Substitutions in an antibody Fv against transcription-repair-coupling factor

The target is transcription-repair-coupling factor from Gammaproteobacteria: MYKRIASVADNEELDELKVELIDRFGLLPDAAKHLLAVSQMKLRGRALKVKKVEAHDKGGYIEFYPDADINPAFLVNLLQAQPTKFAMEGPTKFKFMEALTDRRQRLSYLNNMLDEFEANRLPNS

The starting antibody, numbered sequentially along its heavy and light chains, is: VH: QVQLVQSGAEVKKPGASVKVSCKASGYTFTVYVDSWVRQAPGQGLEWMGWIFPSFGSINYAQKLQGRVTMTTDTSTSTAYMELRSLRSDDTAVYYCARLVQKDGRLQTLWGRGTLVTVSS VL: DIQMTQSPSSVSASVGDRVTITCRASQGVSPYLAWYQQKPGKAPKLLIYAVNTLQSGVPSRFSGSGSGTDFTLTISSLQPEDFATYYCQQTYGRPWTFGGGTKVEIK

A model of the two together, with the target as the first chain:
Amino acid sequence: MYKRIASVADNEELDELKVELIDRFGLLPDAAKHLLAVSQMKLRGRALKVKKVEAHDKGGYIEFYPDADINPAFLVNLLQAQPTKFAMEGPTKFKFMEALTDRRQRLSYLNNMLDEFEANRLPNS
Amino acid sequence: QVQLVQSGAEVKKPGASVKVSCKASGYTFTVYVDSWVRQAPGQGLEWMGWIFPSFGSINYAQKLQGRVTMTTDTSTSTAYMELRSLRSDDTAVYYCARLVQKDGRLQTLWGRGTLVTVSS
Amino acid sequence: DIQMTQSPSSVSASVGDRVTITCRASQGVSPYLAWYQQKPGKAPKLLIYAVNTLQSGVPSRFSGSGSGTDFTLTISSLQPEDFATYYCQQTYGRPWTFGGGTKVEIK
């Protein structure tokens, strides 16, 4: 079960697996729910050209591949408005400083960050 | 003190090329975005393009596509803008604008401009 | 391209007057709207970014407002040093574009 969750390649496969697991087992254990949520976050990150994510109790970073299509103006505005919360470390690491002592807090924070990046991609035209 | 120094004024004939440089002097800092803006005499500002090296993004104004090349040399902290196949309506002051980080704080620095005159 | 239409193209006003400049985008650009000031012979200077956020060091008499396609720069009490041309800029879509400018002249 857990190997299948970690091996999911796309959103359709993840959705199918969620339905199968609920249909077969009913209520999922907290560990399985957490792993599904981490897998979903990884798939979202892949679509945004995220190379690596690290989070710990005082913050972390999101590292992008060079071809990510995040609007530069979003990053500029965010970094100028909140210099104690965010920084760039080198050309591709977006750092955040936040107290994240709980794994659910870390995952929630990361998903909120991905929501912001998704909303602020460069438009196609 | 961080200062942006642009290359000097140039006079060119139609069909030639020009390459304008923009260098920080004082000390090295991280550059996040380089933009180029031009202004024809008595006219408004015209955005030419930007480079966002962190994300491998280069974007040029549609009307300049194919004639402009922008580069950033991070080792020398120098931005370059090359405009080819010059026409008389390319006569303008060319500004560089660089988003930099100094002492943990972002700021945009502007060059003083480079006059490029295209005349036969 | 996203067209940015500024009005008025010029305004003549006295010291102490409230001056309002408008900017209309051909499509929604919020919050990716900035305002610049340019004095003769000088490079442009950023006043406001993200519609309504004042750049560090810019006097509080300047303010920005608006959303979607309609935006406004306001100078609450015009000062002699505010004689300049003002430009809006959208940074939402490629290519980034400027408005045509508004020249503010002091009587």

All structures and binding outcomes here are a model's predictions, not measurements.

The first trial makes heavy L106T in CDR-H3, where leucine rests on target Leu79. It merits a look because it is predicted to improve binding. Threonine keeps that contact, reaches target Gln80 and hydrogen bonds to the Leu79 backbone, so its hydroxyl probably accounts for the gain. This variant becomes the reference, the design that each trial builds on and is compared with.

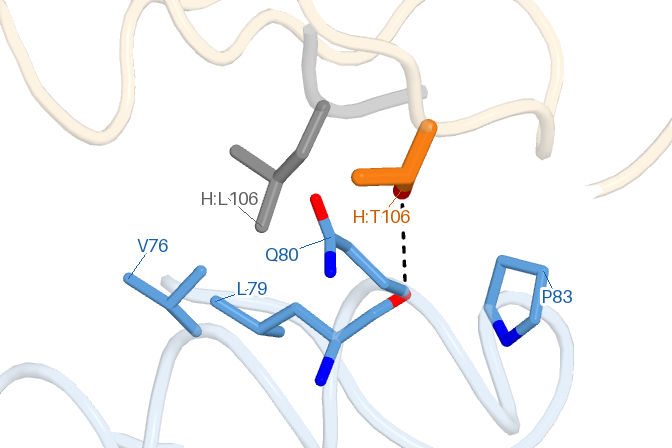
Heavy L106T, with the old side chain gray, the new one orange, and target Val76, Leu79, Gln80 and Pro83 blue. Dashes in these pictures mark polar contacts in a single prediction; some don't hold up in repeat predictions, and the text doesn't count them.

Light S30R replaces a CDR-L1 serine that has no lasting contact with the target. Binding-wise, the variant is predicted to be about unchanged. Arginine finds no partner either, which likely explains the result, and the reference stays.

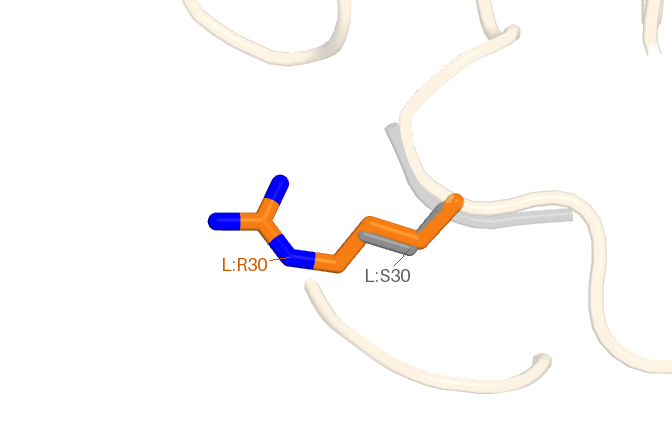
Light S30R, with no target residue near enough to draw.

Heavy V33I in CDR-H1 comes with light Y92I in CDR-L3. The valine grazes target Val76, while the tyrosine lies against target Pro123 and hydrogen bonds through its backbone to target Asn71. The prediction marks the pair as affinity-lowering. Heavy Ile33 packs against target Pro72 and Val76, but light Ile92 only skims the tyrosine's partners, a loss that may outweigh the added packing.

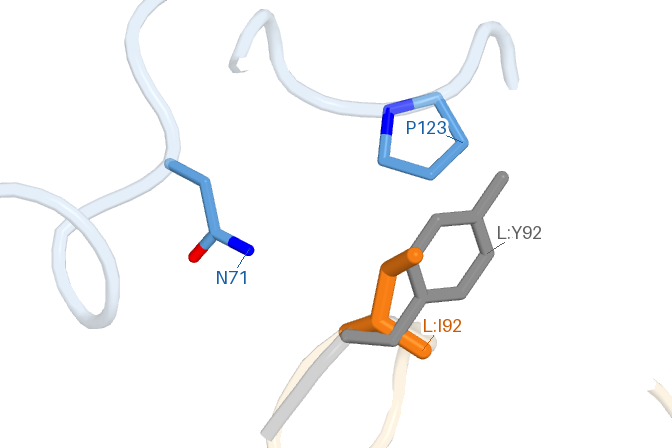
Light Y92I beside target Asn71 and Pro123.

Light Y92L changes the same tyrosine, alongside heavy L99E at a CDR-H3 leucine touching target Val76 and Gln80. With both made, predicted binding stays much the same. Heavy Glu99 keeps only Val76, and light Leu92 makes only faint contacts. Heavy Trp50 gains target Leu122, perhaps compensating, but neither substitution is kept.

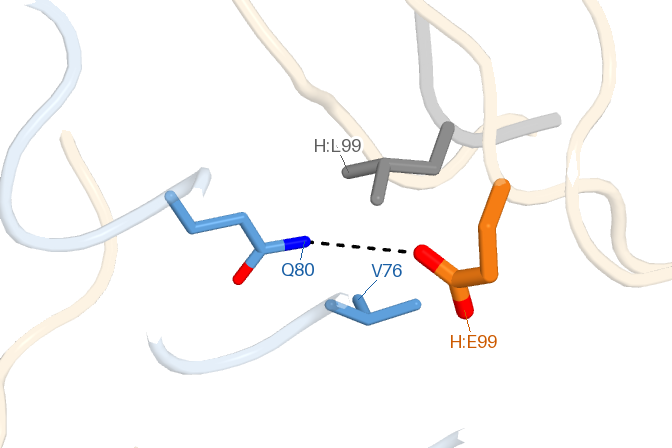
Heavy L99E beside target Val76 and Gln80.

The next trial combines heavy T106K, light Y32F and light T91I. Heavy Thr106 bonds to the backbone of target Leu79. Light Tyr32 in CDR-L1 covers target Asn71, Ala73 and Phe74 and hydrogen bonds to Asn120, while the backbone of light Thr91 in CDR-L3 bonds to target Asn71. The set is notable because it greatly impairs predicted binding. No reliable bound structure emerges, so contacts cannot assign the blame.

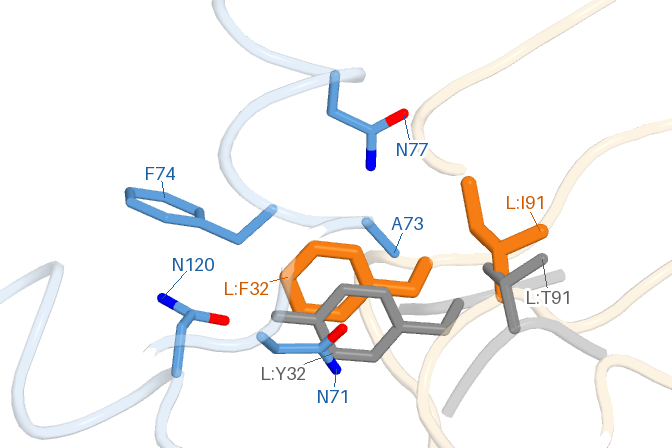
Light Y32F and T91I with target Asn71, Ala73, Phe74 and Asn120.

Light Y92P and R94E both alter CDR-L3, where the tyrosine engages target Asn71 and Pro123 and the arginine brushes target Leu122 and Pro123. In terms of predicted binding, the variant is impaired. The antibody shifts, leaving both new residues in marginal contact. Proline removes the aromatic ring and may distort the loop, though the charge reversal could also contribute.

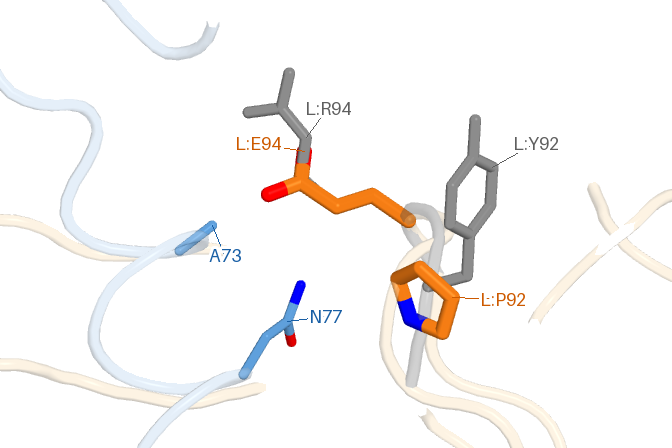
Light Y92P and R94E near target Ala73 and Asn77, with the old binder overlaid on the new pose.

Light Y92P is now paired with heavy F55L. This CDR-H2 phenylalanine contacts target Phe64 and Leu75 and shares a backbone hydrogen bond with target Pro91. The variant is computed to be strongly affinity-lowering. The antibody moves again, heavy Leu55 meets target Pro72 instead, and light Tyr32 loses target Asn71, Ala73 and Asn120. Removing a ring from each chain plausibly unseats the interface.

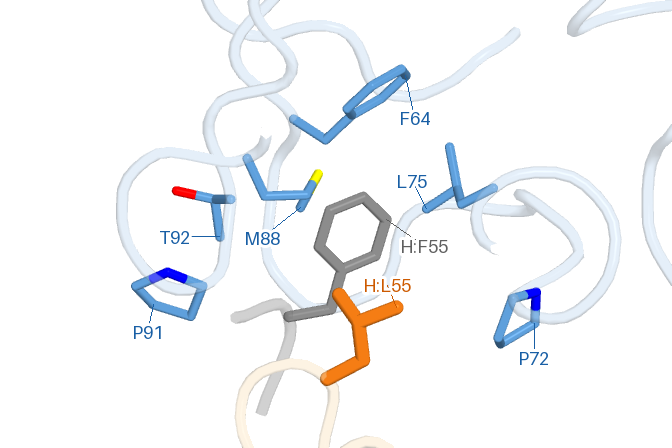
Heavy F55L with target Phe64, Pro72, Leu75 and Pro91.

Heavy G104P replaces a CDR-H3 glycine that just reaches target Pro83. If it were made, binding would be expected to suffer. Proline makes no stable contact, and despite gains nearby, heavy Tyr32 loses target Leu79 and Met88 while heavy Leu99 loses target Gln80. The loop may need a backbone shape that glycine allows and proline forbids.

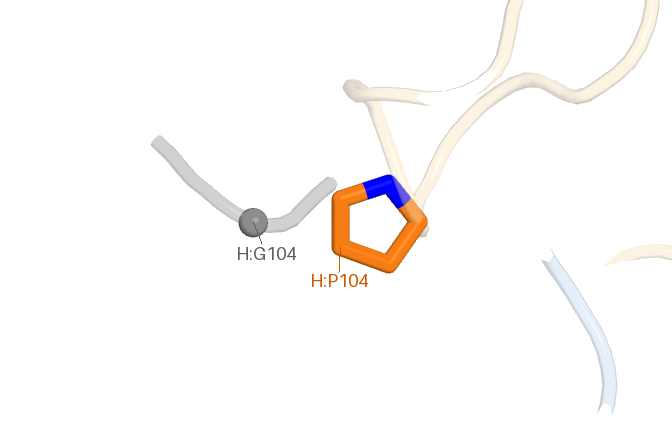
Heavy G104P, with the old binder overlaid on the new pose and no target residue in range.

Heavy L99Y, Q101L and D103P all fall in CDR-H3. The leucine touches target Val76 and Gln80, the glutamine grazes target Pro83 and Ala87, and the aspartate has no regular partner. The trio deserves attention because it improves predicted binding. Heavy Leu101 settles against target Val76, Leu79 and Met88, heavy Tyr99 keeps Val76, and heavy Pro103 approaches target Ala87 and Met88. Covering this hydrophobic patch with leucine is a plausible cause, although no substitution is tested alone. All three enter the reference.

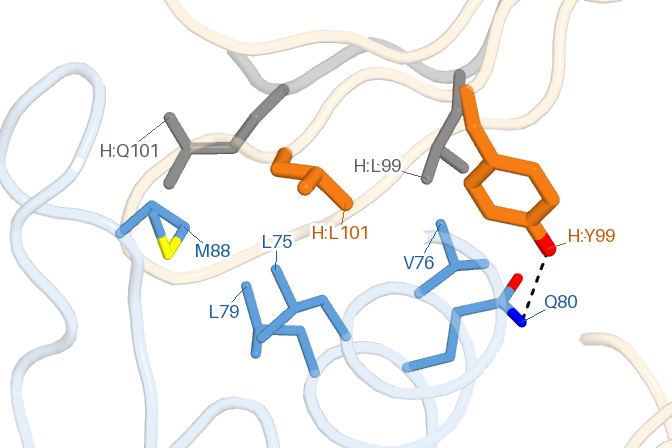
Heavy Q101L and L99Y with target Val76, Leu79, Gln80 and Met88, the old binder overlaid on the new pose.

Heavy F52V shrinks a CDR-H2 residue that spans target Pro72 and Leu75. As for binding, the variant is predicted to be severely impaired. Valine retains only Pro72, and nearby heavy Phe55 loses target Pro66. Hydrophobicity alone seems insufficient without the ring's reach.

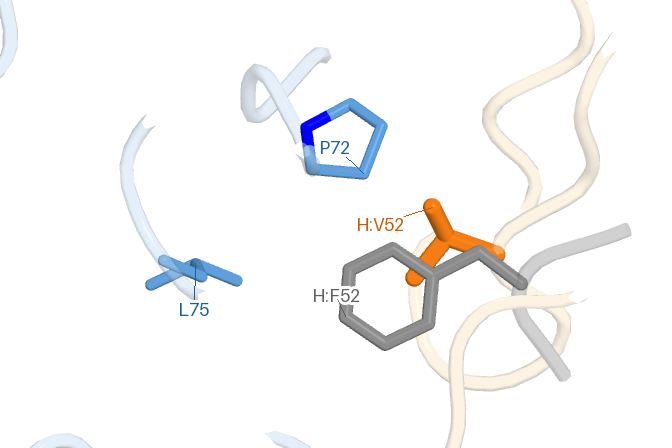
Heavy F52V beside target Pro72 and Leu75.

Light S30R and Y32F return together. The serine is still free, while the tyrosine contacts target Asn71, Ala73 and Phe74 and hydrogen bonds to Asn120. The prediction classes the variant as affinity-preserving. The arginine stays unengaged, and phenylalanine keeps most of the packing without the hydrogen bond, suggesting that the ring matters more than its hydroxyl. The reference stands.

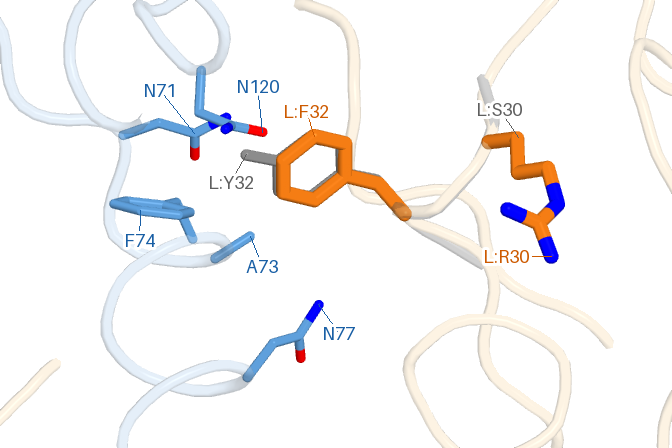
Light Y32F and S30R with target Asn71, Ala73, Phe74 and Asn120.

Heavy F52I replaces the ring on target Pro72 and Leu75, while light R94G removes an arginine that now touches target Leu122 and forms a salt bridge with target Asp69. With both made, binding is expected to be badly compromised. The model cannot place the antibody reliably. The loss fits the earlier valine result at heavy position 52, but removing the arginine may add to it.

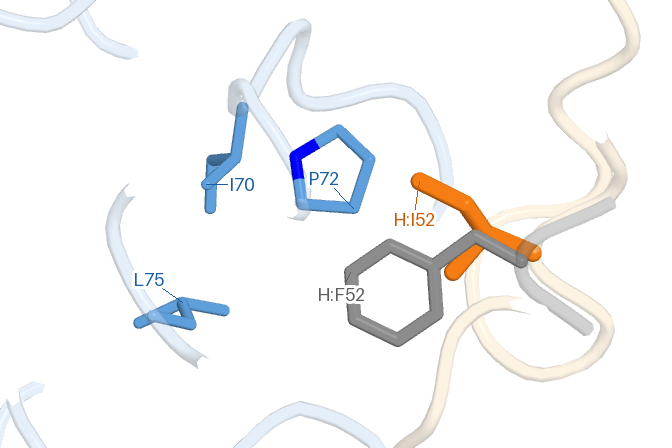
Heavy F52I overlaid on the earlier design's pose, with target Ile70, Pro72 and Leu75.

Heavy G56R in CDR-H2 and light Q55Y in CDR-L2 change residues that lightly touch target Pro66 and Gln80, respectively. The pair is of interest because it improves predicted binding. Both new residues remain just as peripheral, while light Trp96 gains target Ala73 and light Thr91 loses its bond to target Asn71. These contacts do not clearly explain the gain. Both substitutions join the reference.

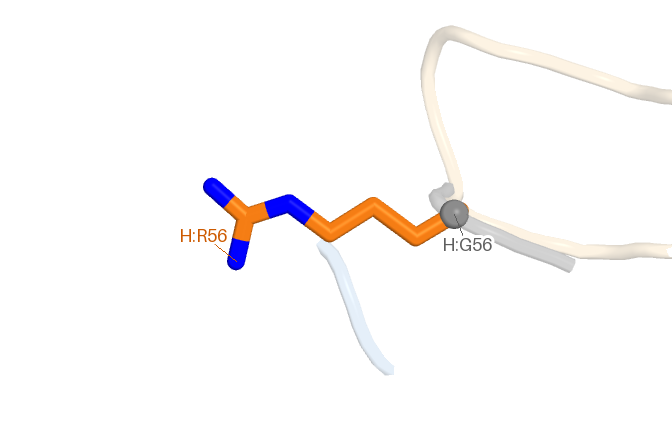
Heavy G56R, with no target residue near enough to draw.

Heavy L101P replaces the leucine now lying across target Leu75, Val76, Leu79 and Met88. Binding-wise, the variant is predicted to be impaired. Proline holds none of these contacts and may also bend the loop, supporting the idea that this patch needs a projecting hydrophobic side chain.

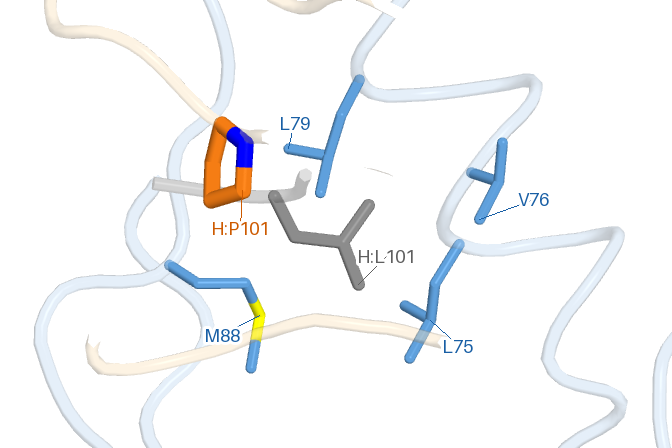
Heavy L101P with target Leu75, Val76, Leu79 and Met88.

Heavy W50V changes a CDR-H2 tryptophan that bridges target Pro72 and Leu122. The variant is modelled as affinity-lowering. Valine keeps Pro72 but appears too short to span both, and framework residue light Tyr49 also loses its contact with target Asn77 and its bond to Ala81.

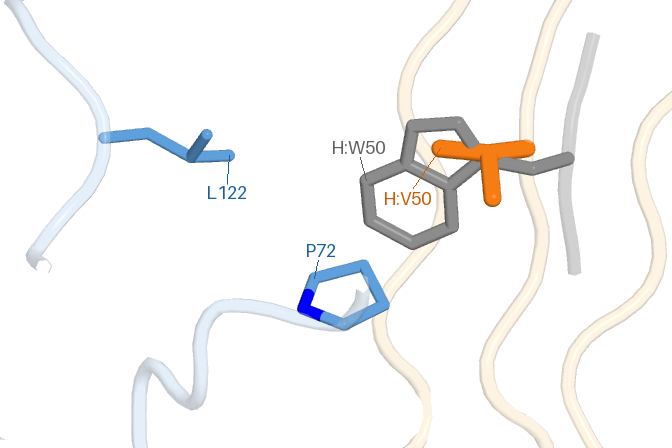
Heavy W50V beside target Pro72 and Leu122.

Heavy S57Q alters an unengaged CDR-H2 serine, and heavy K102D a CDR-H3 lysine that skims target Met88. If both were made, binding would be expected to improve. Heavy Gln57 hydrogen bonds to target Asp69 and the backbone of Ile70, while heavy Asp102 stays marginal. Glutamine's longer reach is the likelier explanation, though the two effects are not separated. Both are carried into the reference.

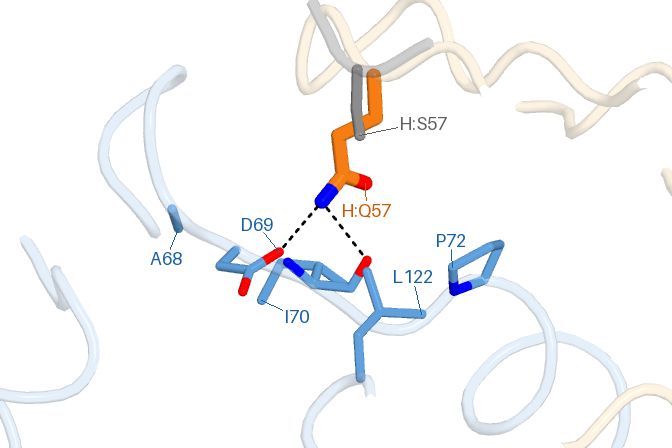
Heavy S57Q with target Ala68, Asp69, Ile70 and Pro72.

Heavy F52S and light Y32P replace the phenylalanine on target Pro72 and Leu75 and the tyrosine on target Ala73, Phe74 and Asn120. The pair is worth examining because it sharply impairs predicted binding. Serine keeps only Pro72, proline meets target Asn77 instead, and neighbouring heavy residues lose contacts with target Pro91 and Phe64. The small replacements probably cannot fill the space the rings leave.

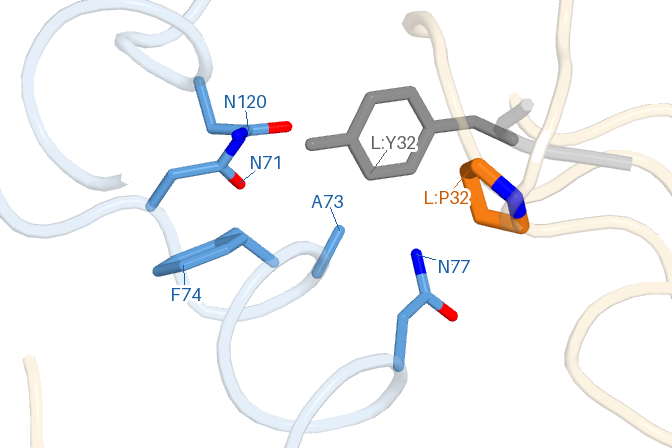
Light Y32P with target Ala73, Phe74, Asn77 and Asn120.

The best design carries heavy G56R, S57Q, L99Y, Q101L, K102D, D103P and L106T with light Q55Y, and is predicted to bind far better than the start: VH: QVQLVQSGAEVKKPGASVKVSCKASGYTFTVYVDSWVRQAPGQGLEWMGWIFPSFRQINYAQKLQGRVTMTTDTSTSTAYMELRSLRSDDTAVYYCARYVLDPGRTQTLWGRGTLVTVSS VL: DIQMTQSPSSVSASVGDRVTITCRASQGVSPYLAWYQQKPGKAPKLLIYAVNTLYSGVPSRFSGSGSGTDFTLTISSLQPEDFATYYCQQTYGRPWTFGGGTKVEIK

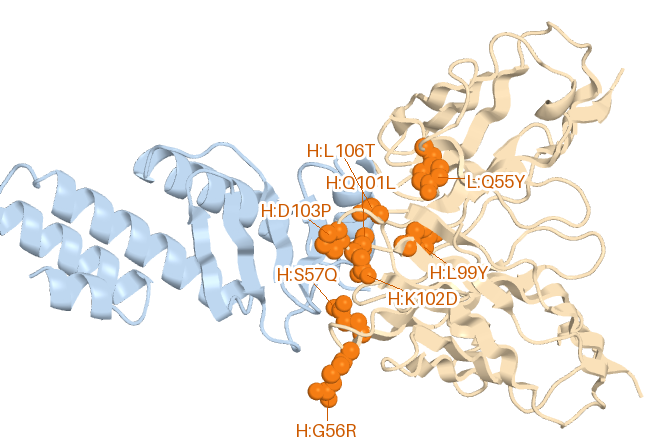
The final complex, with the target pale blue, the antibody pale orange and the substituted side chains as orange spheres.

Against this target, the predictions favor large nonpolar side chains over the helix that begins at Pro72. Heavy Phe52 and Trp50 appear to need their rings to link target Pro72 with Leu75 and Leu122, and heavy position 101 suits a leucine across target Leu75, Val76, Leu79 and Met88. Light position 32 accepts tyrosine or phenylalanine against target Ala73 and Phe74. Heavy Phe55 and light Tyr92 also contribute packing, though they are only changed in combinations.

Around that core, the predictions favor polar side chains that can reach a partner: threonine at heavy 106 beside target Leu79 and Gln80, and probably glutamine at heavy 57 beside target Asp69 and Ile70. They disfavor shrinking heavy Phe52 or Trp50, and placing proline at heavy 101, heavy 104 or, less certainly, light 32 and 92. Proline is accommodated at heavy 103, so its cost seems to depend on the position.